# Mutating a nanobody against a DUF7352 protein

A phenylalanine, set between a lysine and an arginine on a β-strand, marks the site this nanobody faces. The target is a DUF7352 domain-containing protein from Marinospirillum.

Target sequence: MKTVHKFRLECGGALNSLKLRKGFRLVHSEYLVTEKAVFVWIEVPLDLSLPEVQLKLRVFRTGEAIPRNFSYLSSAVDGFGPEAYHIYSLEAQDLVMGQVA

Starting nanobody: QVQLQESGGGLVQAGGSLRLSCAVSGITDSINAMYWYRQAPGKQRELVAIILESGLTKYADSAKGRFTISRDNTKNTVYLQMDNLKPEDTAVYYCNALASSGQYWGQGTQVTVSS

Computed backbone of the complex, before any changes:
Amino acid sequence: MKTVHKFRLECGGALNSLKLRKGFRLVHSEYLVTEKAVFVWIEVPLDLSLPEVQLKLRVFRTGEAIPRNFSYLSSAVDGFGPEAYHIYSLEAQDLVMGQVA
Amino acid sequence: QVQLQESGGGLVQAGGSLRLSCAVSGITDSINAMYWYRQAPGKQRELVAIILESGLTKYADSAKGRFTISRDNTKNTVYLQMDNLKPEDTAVYYCNALASSGQYWGQGTQVTVSS
Repeated sequence: MKTVHKFRLECGGALNSLKLRKGFRLVHSEYLVTEKAVFVWIEVPLDLSLPEVQLKLRVFRTGEAIPRNFSYLSSAVDGFGPEAYHIYSLEAQDLVMGQVA
Repeated sequence: QVQLQESGGGLVQAGGSLRLSCAVSGITDSINAMYWYRQAPGKQRELVAIILESGLTKYADSAKGRFTISRDNTKNTVYLQMDNLKPEDTAVYYCNALASSGQYWGQGTQVTVSS
């Protein structure tokens, strides 16, 4: 049994830390204009015997330099302009990831 | 400002019961789930129970059949009913809210079960 959680990400260089049950999968990302923020939807297992891990995310704008220790996860487009937000995970994480739905 | 305040802890004899409460205030965004965790001295914090926004509940094996998580949406309060308590249930119990904006912790309430 699984569920989907919704998380708001802080932009502007913040490292967002999410505590998630192992076996999670990002299933959607979107910039919500009404919230002026990037959101991610993450599928998580409901099996409480599974360990929890930290997923550390940083949001980059198109054209920003991305350090080598970050791996691409998803992008979210602003529906009103040319802006796109690119979500990267910090590489040292123990992730079980669905890359594309 | 988000605040979680646990209450209802205390000293109880083995076989007894306690009801913990977690009053939640200051949340302006949606809550994915509410949790109860516990941490005994010298041990890692462990998940005890979860209640989803939908009302679906899940329990750690150590809590199944003895503990019940519930929610009163009109009071923004989450409960943990703990029955047939054992000395190994002695721990600080923490309420936790998984909101879209972040994960928020209470300060904890001590539960002590004497034999």

Every structure and binding effect here is inferred by computation, not observed. Numbering runs sequentially along each chain, without an antibody scheme.

In the starting model, the binder's CDR1 and CDR3 meet the target strand from H5 to R8, while CDR2 and framework L47 cover target M1, T3, L46 and L48. Each step mutates the parent sequence, the best design so far.

## K58G

Binder K58, in CDR2, rests against target loop residues L46 and L48. Which bin fits K58G: stronger binder, weaker binder, or no change?

A much weaker binder is predicted, and no reliable pose emerges. The lysine's long hydrocarbon stem probably covers the leucines in a way glycine cannot.

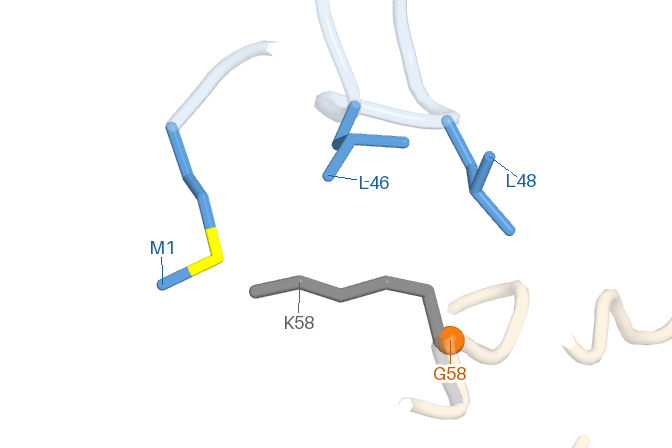
K58G overlaid on the parent pose, with the old side chain gray, the new residue orange, and target M1, L46 and L48 blue. Dashes in these pictures mark polar contacts in a single prediction; the discussion ignores those that don't recur across predictions.

## A99L

Binder A99, in CDR3, only grazes target F7. Does A99L make a better binder?

No, it is predicted to be about the same. Leucine merely brushes target K6 and F7, so its extra bulk apparently finds little to hold.

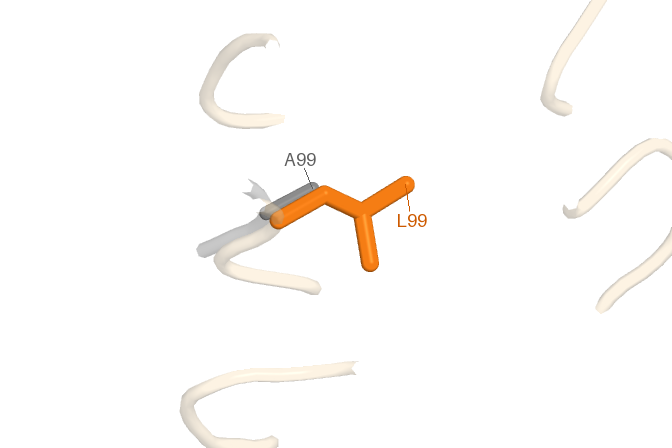
A99L, with no target residue near enough to draw.

## S100R

Binder S100, in CDR3, lies against target K6 and F7, and its backbone hydrogen-bonds to that of R8. Might S100R be expected to bind more poorly?

Yes, far poorer binding is expected, with no dependable pose. A long, positive side chain plausibly sits badly beside the target's positive K6 and R8.

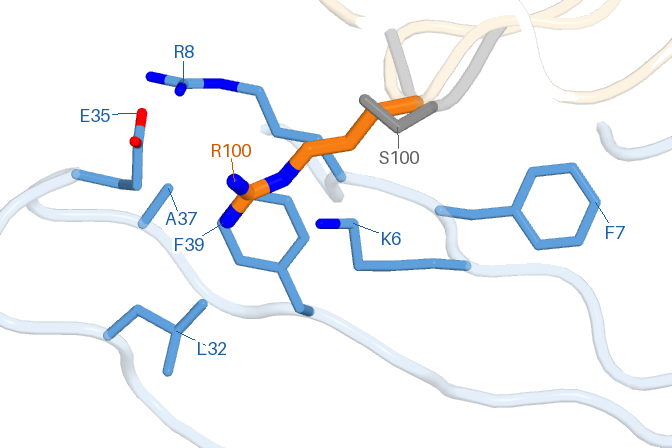
S100R overlaid on the parent pose, near target K6, F7, R8 and F39.

## A99S

Binder A99 sits at the fringe of target F7. Is A99S stronger, weaker, or unchanged?

Weaker, the prediction says. Serine just skims target K6 and F7, and these contacts do not explain the loss.

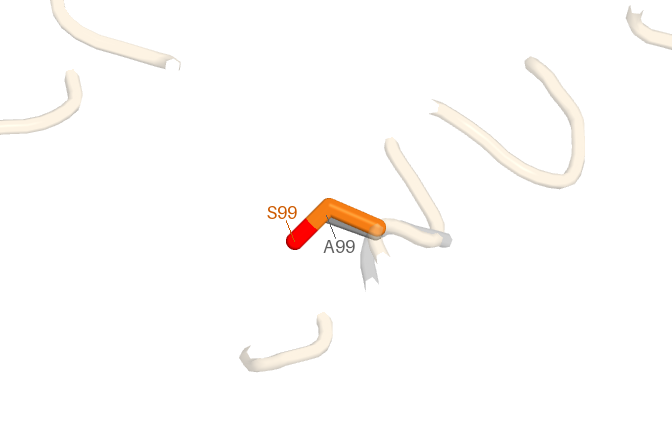
A99S, with no target residue within drawing range.

## L52Q

Binder L52, in CDR2, nestles against target T3 and L46. Does L52Q improve the binder?

No, it is modelled as far worse, and its placement becomes uncertain. A polar amide is probably a poor partner for target L46 and the methyl group of T3.

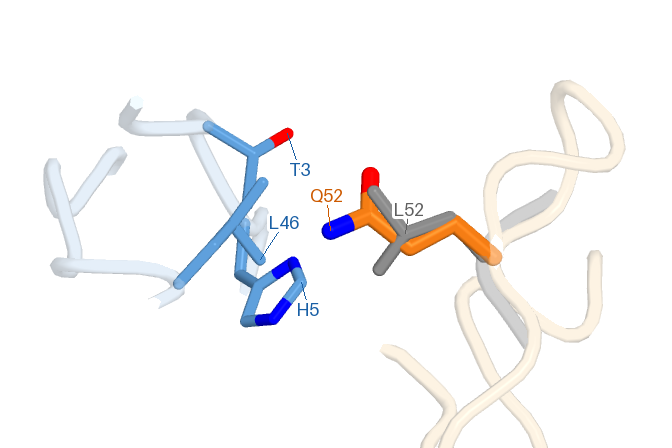
L52Q overlaid on the parent pose, beside target T3, H5 and L46.

## L52M

L52M replaces the same leucine against target T3 and L46 with another hydrophobic residue. Might it bind more poorly?

Yes, much poorer binding is expected, again without a trustworthy pose. Hydrophobicity alone seems insufficient: leucine's branched shape may fit where flexible, unbranched methionine does not.

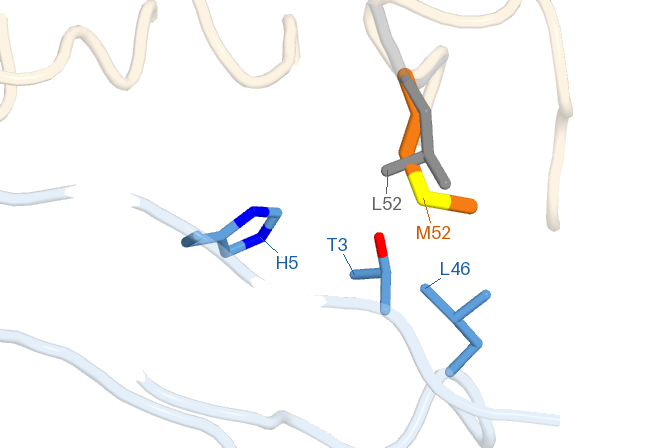
L52M overlaid on the parent pose, beside target T3, H5 and L46.

## S100I

Binder S100 touches target K6 and F7 and pairs with the R8 backbone. Where does S100I belong: stronger, weaker, or unchanged?

It is predicted to be stronger and becomes the parent sequence. Isoleucine keeps the K6 contact and backbone bond, though not the F7 packing. Elsewhere, binder D29 gains a salt bridge to target R8, binder Y37 meets target E52, and binder L56 leaves target M1. A β-branched hydrophobic residue may favor strand pairing while suiting the stem of K6.

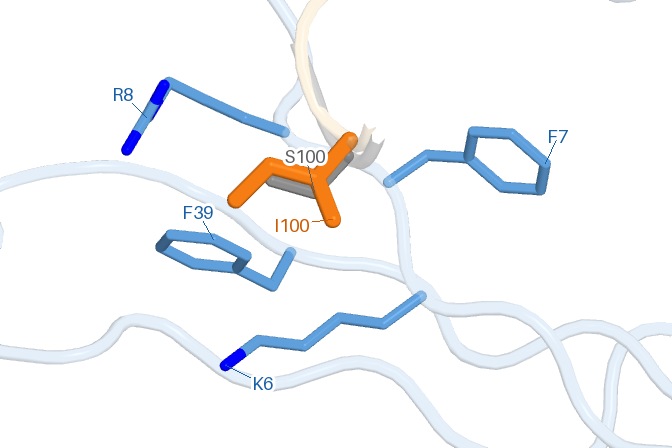
S100I beside target K6, F7, R8 and F39.

## T28I

Binder T28, in CDR1, has no lasting contact with the target. Does T28I make a better binder?

Yes, by prediction it does, and the parent sequence now carries T28I+S100I. I28 makes no steady contact either, although binder Q103 now reaches target K19. The benefit may be indirect; local contacts do not explain it.

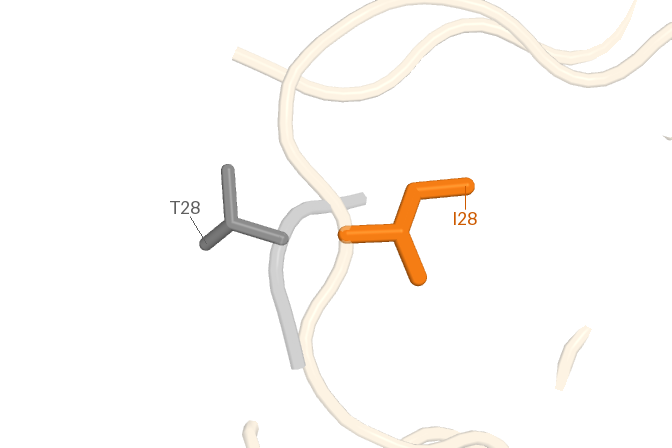
T28I, with no target residue close enough to show.

## Y35I

Binder Y35, in CDR1, lightly touches target H5, R21 and E52. Might Y35I weaken binding?

Yes, far weaker binding is expected. The nanobody adopts a different pose, with I35 just brushing target L46. The aromatic ring may help shape the binding face despite its light contacts.

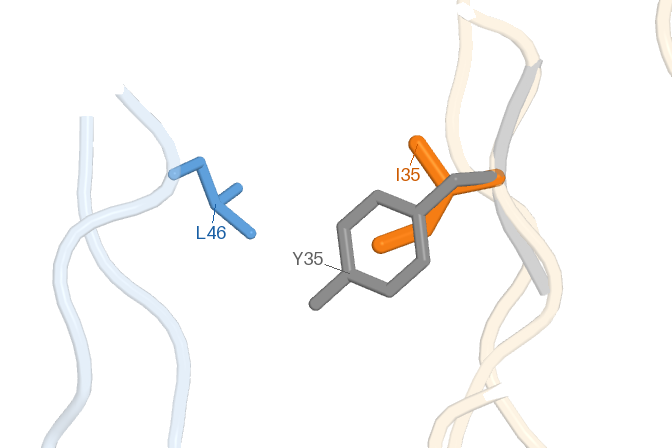
Y35I near target L46, with the old binder laid onto the new pose.

## I100D

Binder I100 now presses against target K6 and R8 and bonds to the R8 backbone. Is I100D a stronger binder, a weaker one, or neither?

A far weaker one is predicted, with no convincing pose. Although the neighbors are positive, negative charge fares badly too. This position probably faces their nonpolar stems, where burying a charge is costly.

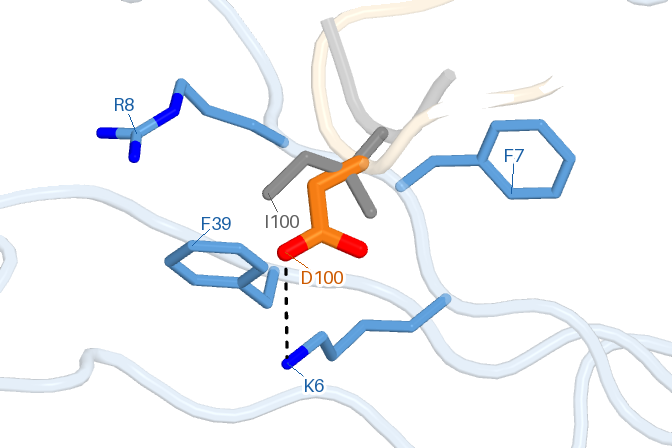
I100D beside target K6, F7, R8 and F39.

## L52K

Binder L52 sits against target T3 and L46. Does L52K make the nanobody bind better?

No, far worse in the prediction, which cannot place it reliably. Lysine is charged and, like glutamine and methionine, lacks leucine's forked nonpolar tip, which this patch appears to need.

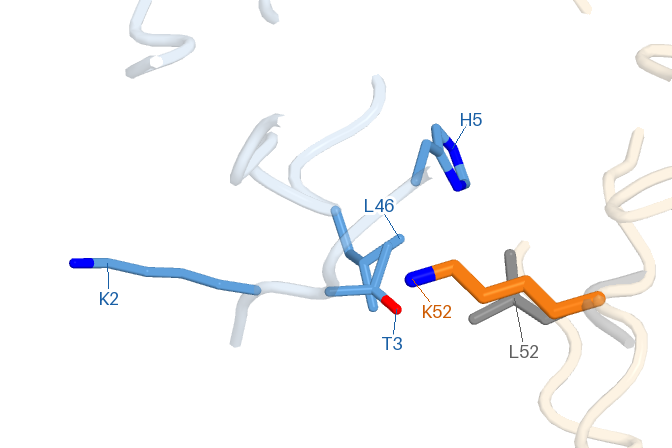
L52K overlaid on the parent pose, near target K2, T3, H5 and L46.

## N32L

Binder N32, in CDR1, contacts target H5 and hydrogen-bonds to the K6 backbone. Might N32L bind more poorly?

Yes, a large loss is expected, and no clear pose remains. Leucine is similar in size but its side chain cannot hydrogen-bond, probably leaving the target backbone without a partner.

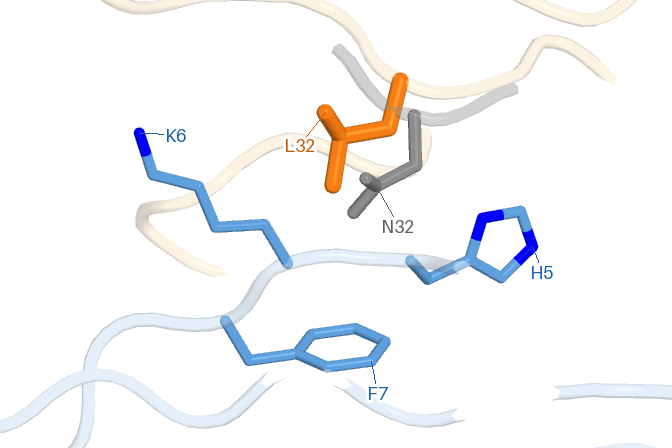
N32L overlaid on the parent pose, beside target H5, K6 and F7.

## I100S

I100S restores serine where the binder's isoleucine leans on target K6 and R8. Stronger, weaker, or no change?

Weaker, as computed. Serine keeps the backbone bond and touches target F7, but the K6 and R8 packing goes, along with binder D29's salt bridge. Lost nonpolar contact is one plausible cause.

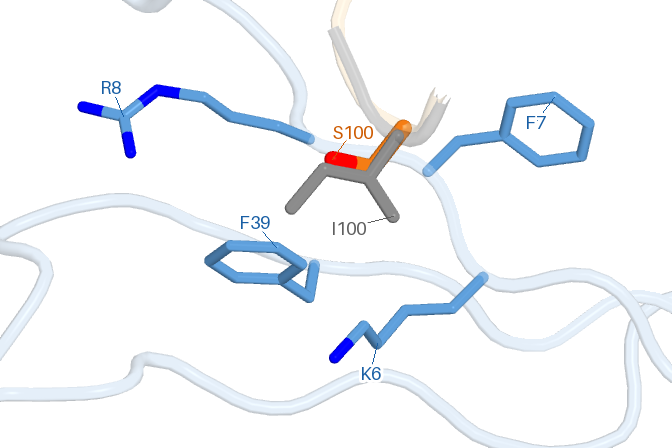
I100S beside target K6, F7, R8 and F39.

## D29T

Binder D29, in CDR1, forms a salt bridge with target R8. Does D29T make a better binder?

No, predicted binding is about the same, and the parent sequence keeps D29. Threonine has no steady target contact, suggesting that the bridge adds little, as is common for ion pairs exposed to water.

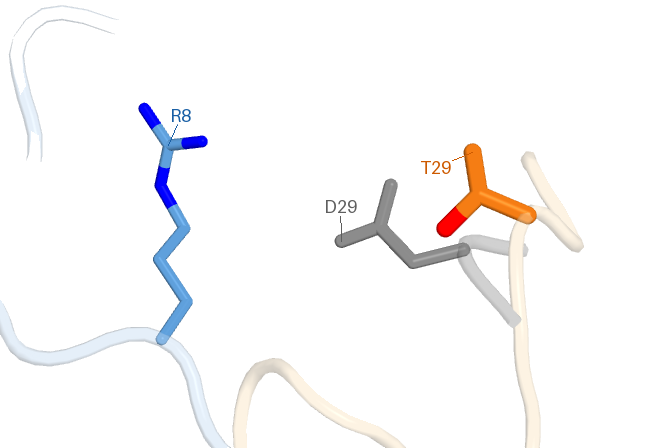
D29T near target R8.

## I100V

I100V shortens the binder side chain lying against target K6 and R8. Might it bind more poorly?

No, binding is expected to be similar, and I100 stays. Valine contacts target K6 and F7 and keeps the backbone bond, while binder D29's salt bridge disappears. Valine and isoleucine are both nonpolar and β-branched, which probably matters more than their length.

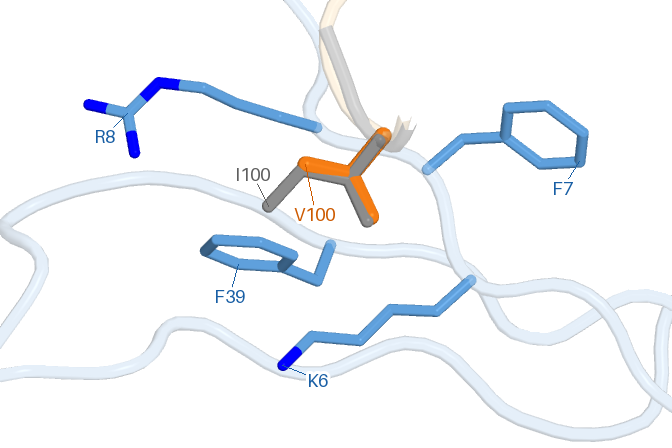
I100V beside target K6, F7, R8 and F39.

## Q103D

Binder Q103, in CDR3, rests on target K19. Which bin fits Q103D: stronger, weaker, or no change?

Stronger binding is predicted, and the mutation joins the parent sequence. Aspartate keeps the contact and adds a salt bridge to K19, the likely source of the gain. Binder I100 also picks up target F7 and F39, while binder D29 loses its bridge to target R8 and binder L98 leaves target H5.

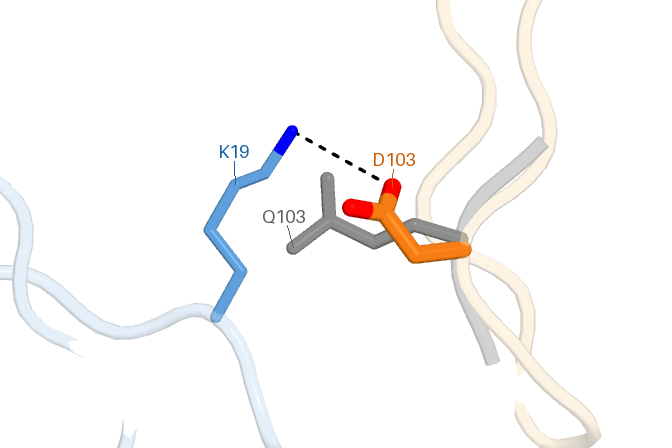
Q103D beside target K19.

## T28I+S100I+Q103D

The best design carries these mutations together. It is predicted to bind far better than the start, with a confidently modelled interface.

Final nanobody: QVQLQESGGGLVQAGGSLRLSCAVSGIIDSINAMYWYRQAPGKQRELVAIILESGLTKYADSAKGRFTISRDNTKNTVYLQMDNLKPEDTAVYYCNALAISGDYWGQGTQVTVSS

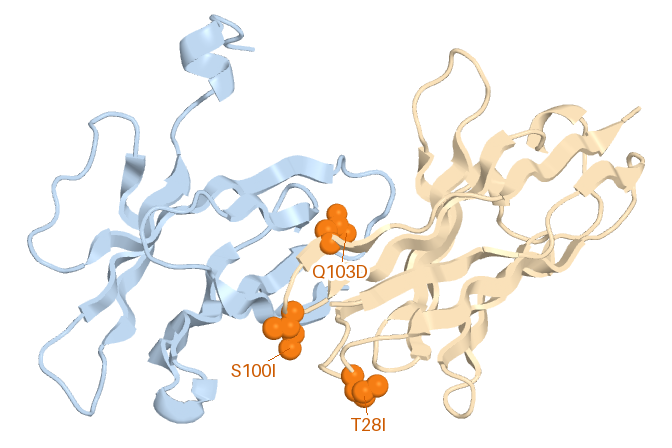
The final complex, with the target pale blue, the binder pale orange and the mutated side chains as orange spheres.

## What this target wants

Along the target strand from H5 to R8, the predictions favor backbone hydrogen bonds backed by nonpolar packing. Binder N32 bonds to target K6, binder L98 covers target F7, and isoleucine or valine at binder position 100 pairs with target R8.

At the target's L46 and L48 loop, they favor binder L52 and the long side chain of K58, with L47 and I50 alongside. At target K19 they favor an acidic partner, binder D103. Binder Y35, Y37, N96 and L98 also surround that lysine, with Y37 and N96 supplying hydrogen bonds. Binder I28 is preferred for unclear reasons, while D29's salt bridge appears dispensable.

The predictions disfavor charge of either sign at binder position 100, serine at 99, glycine at 58, and giving up N32's amide, Y35's ring or L52's branched nonpolar shape.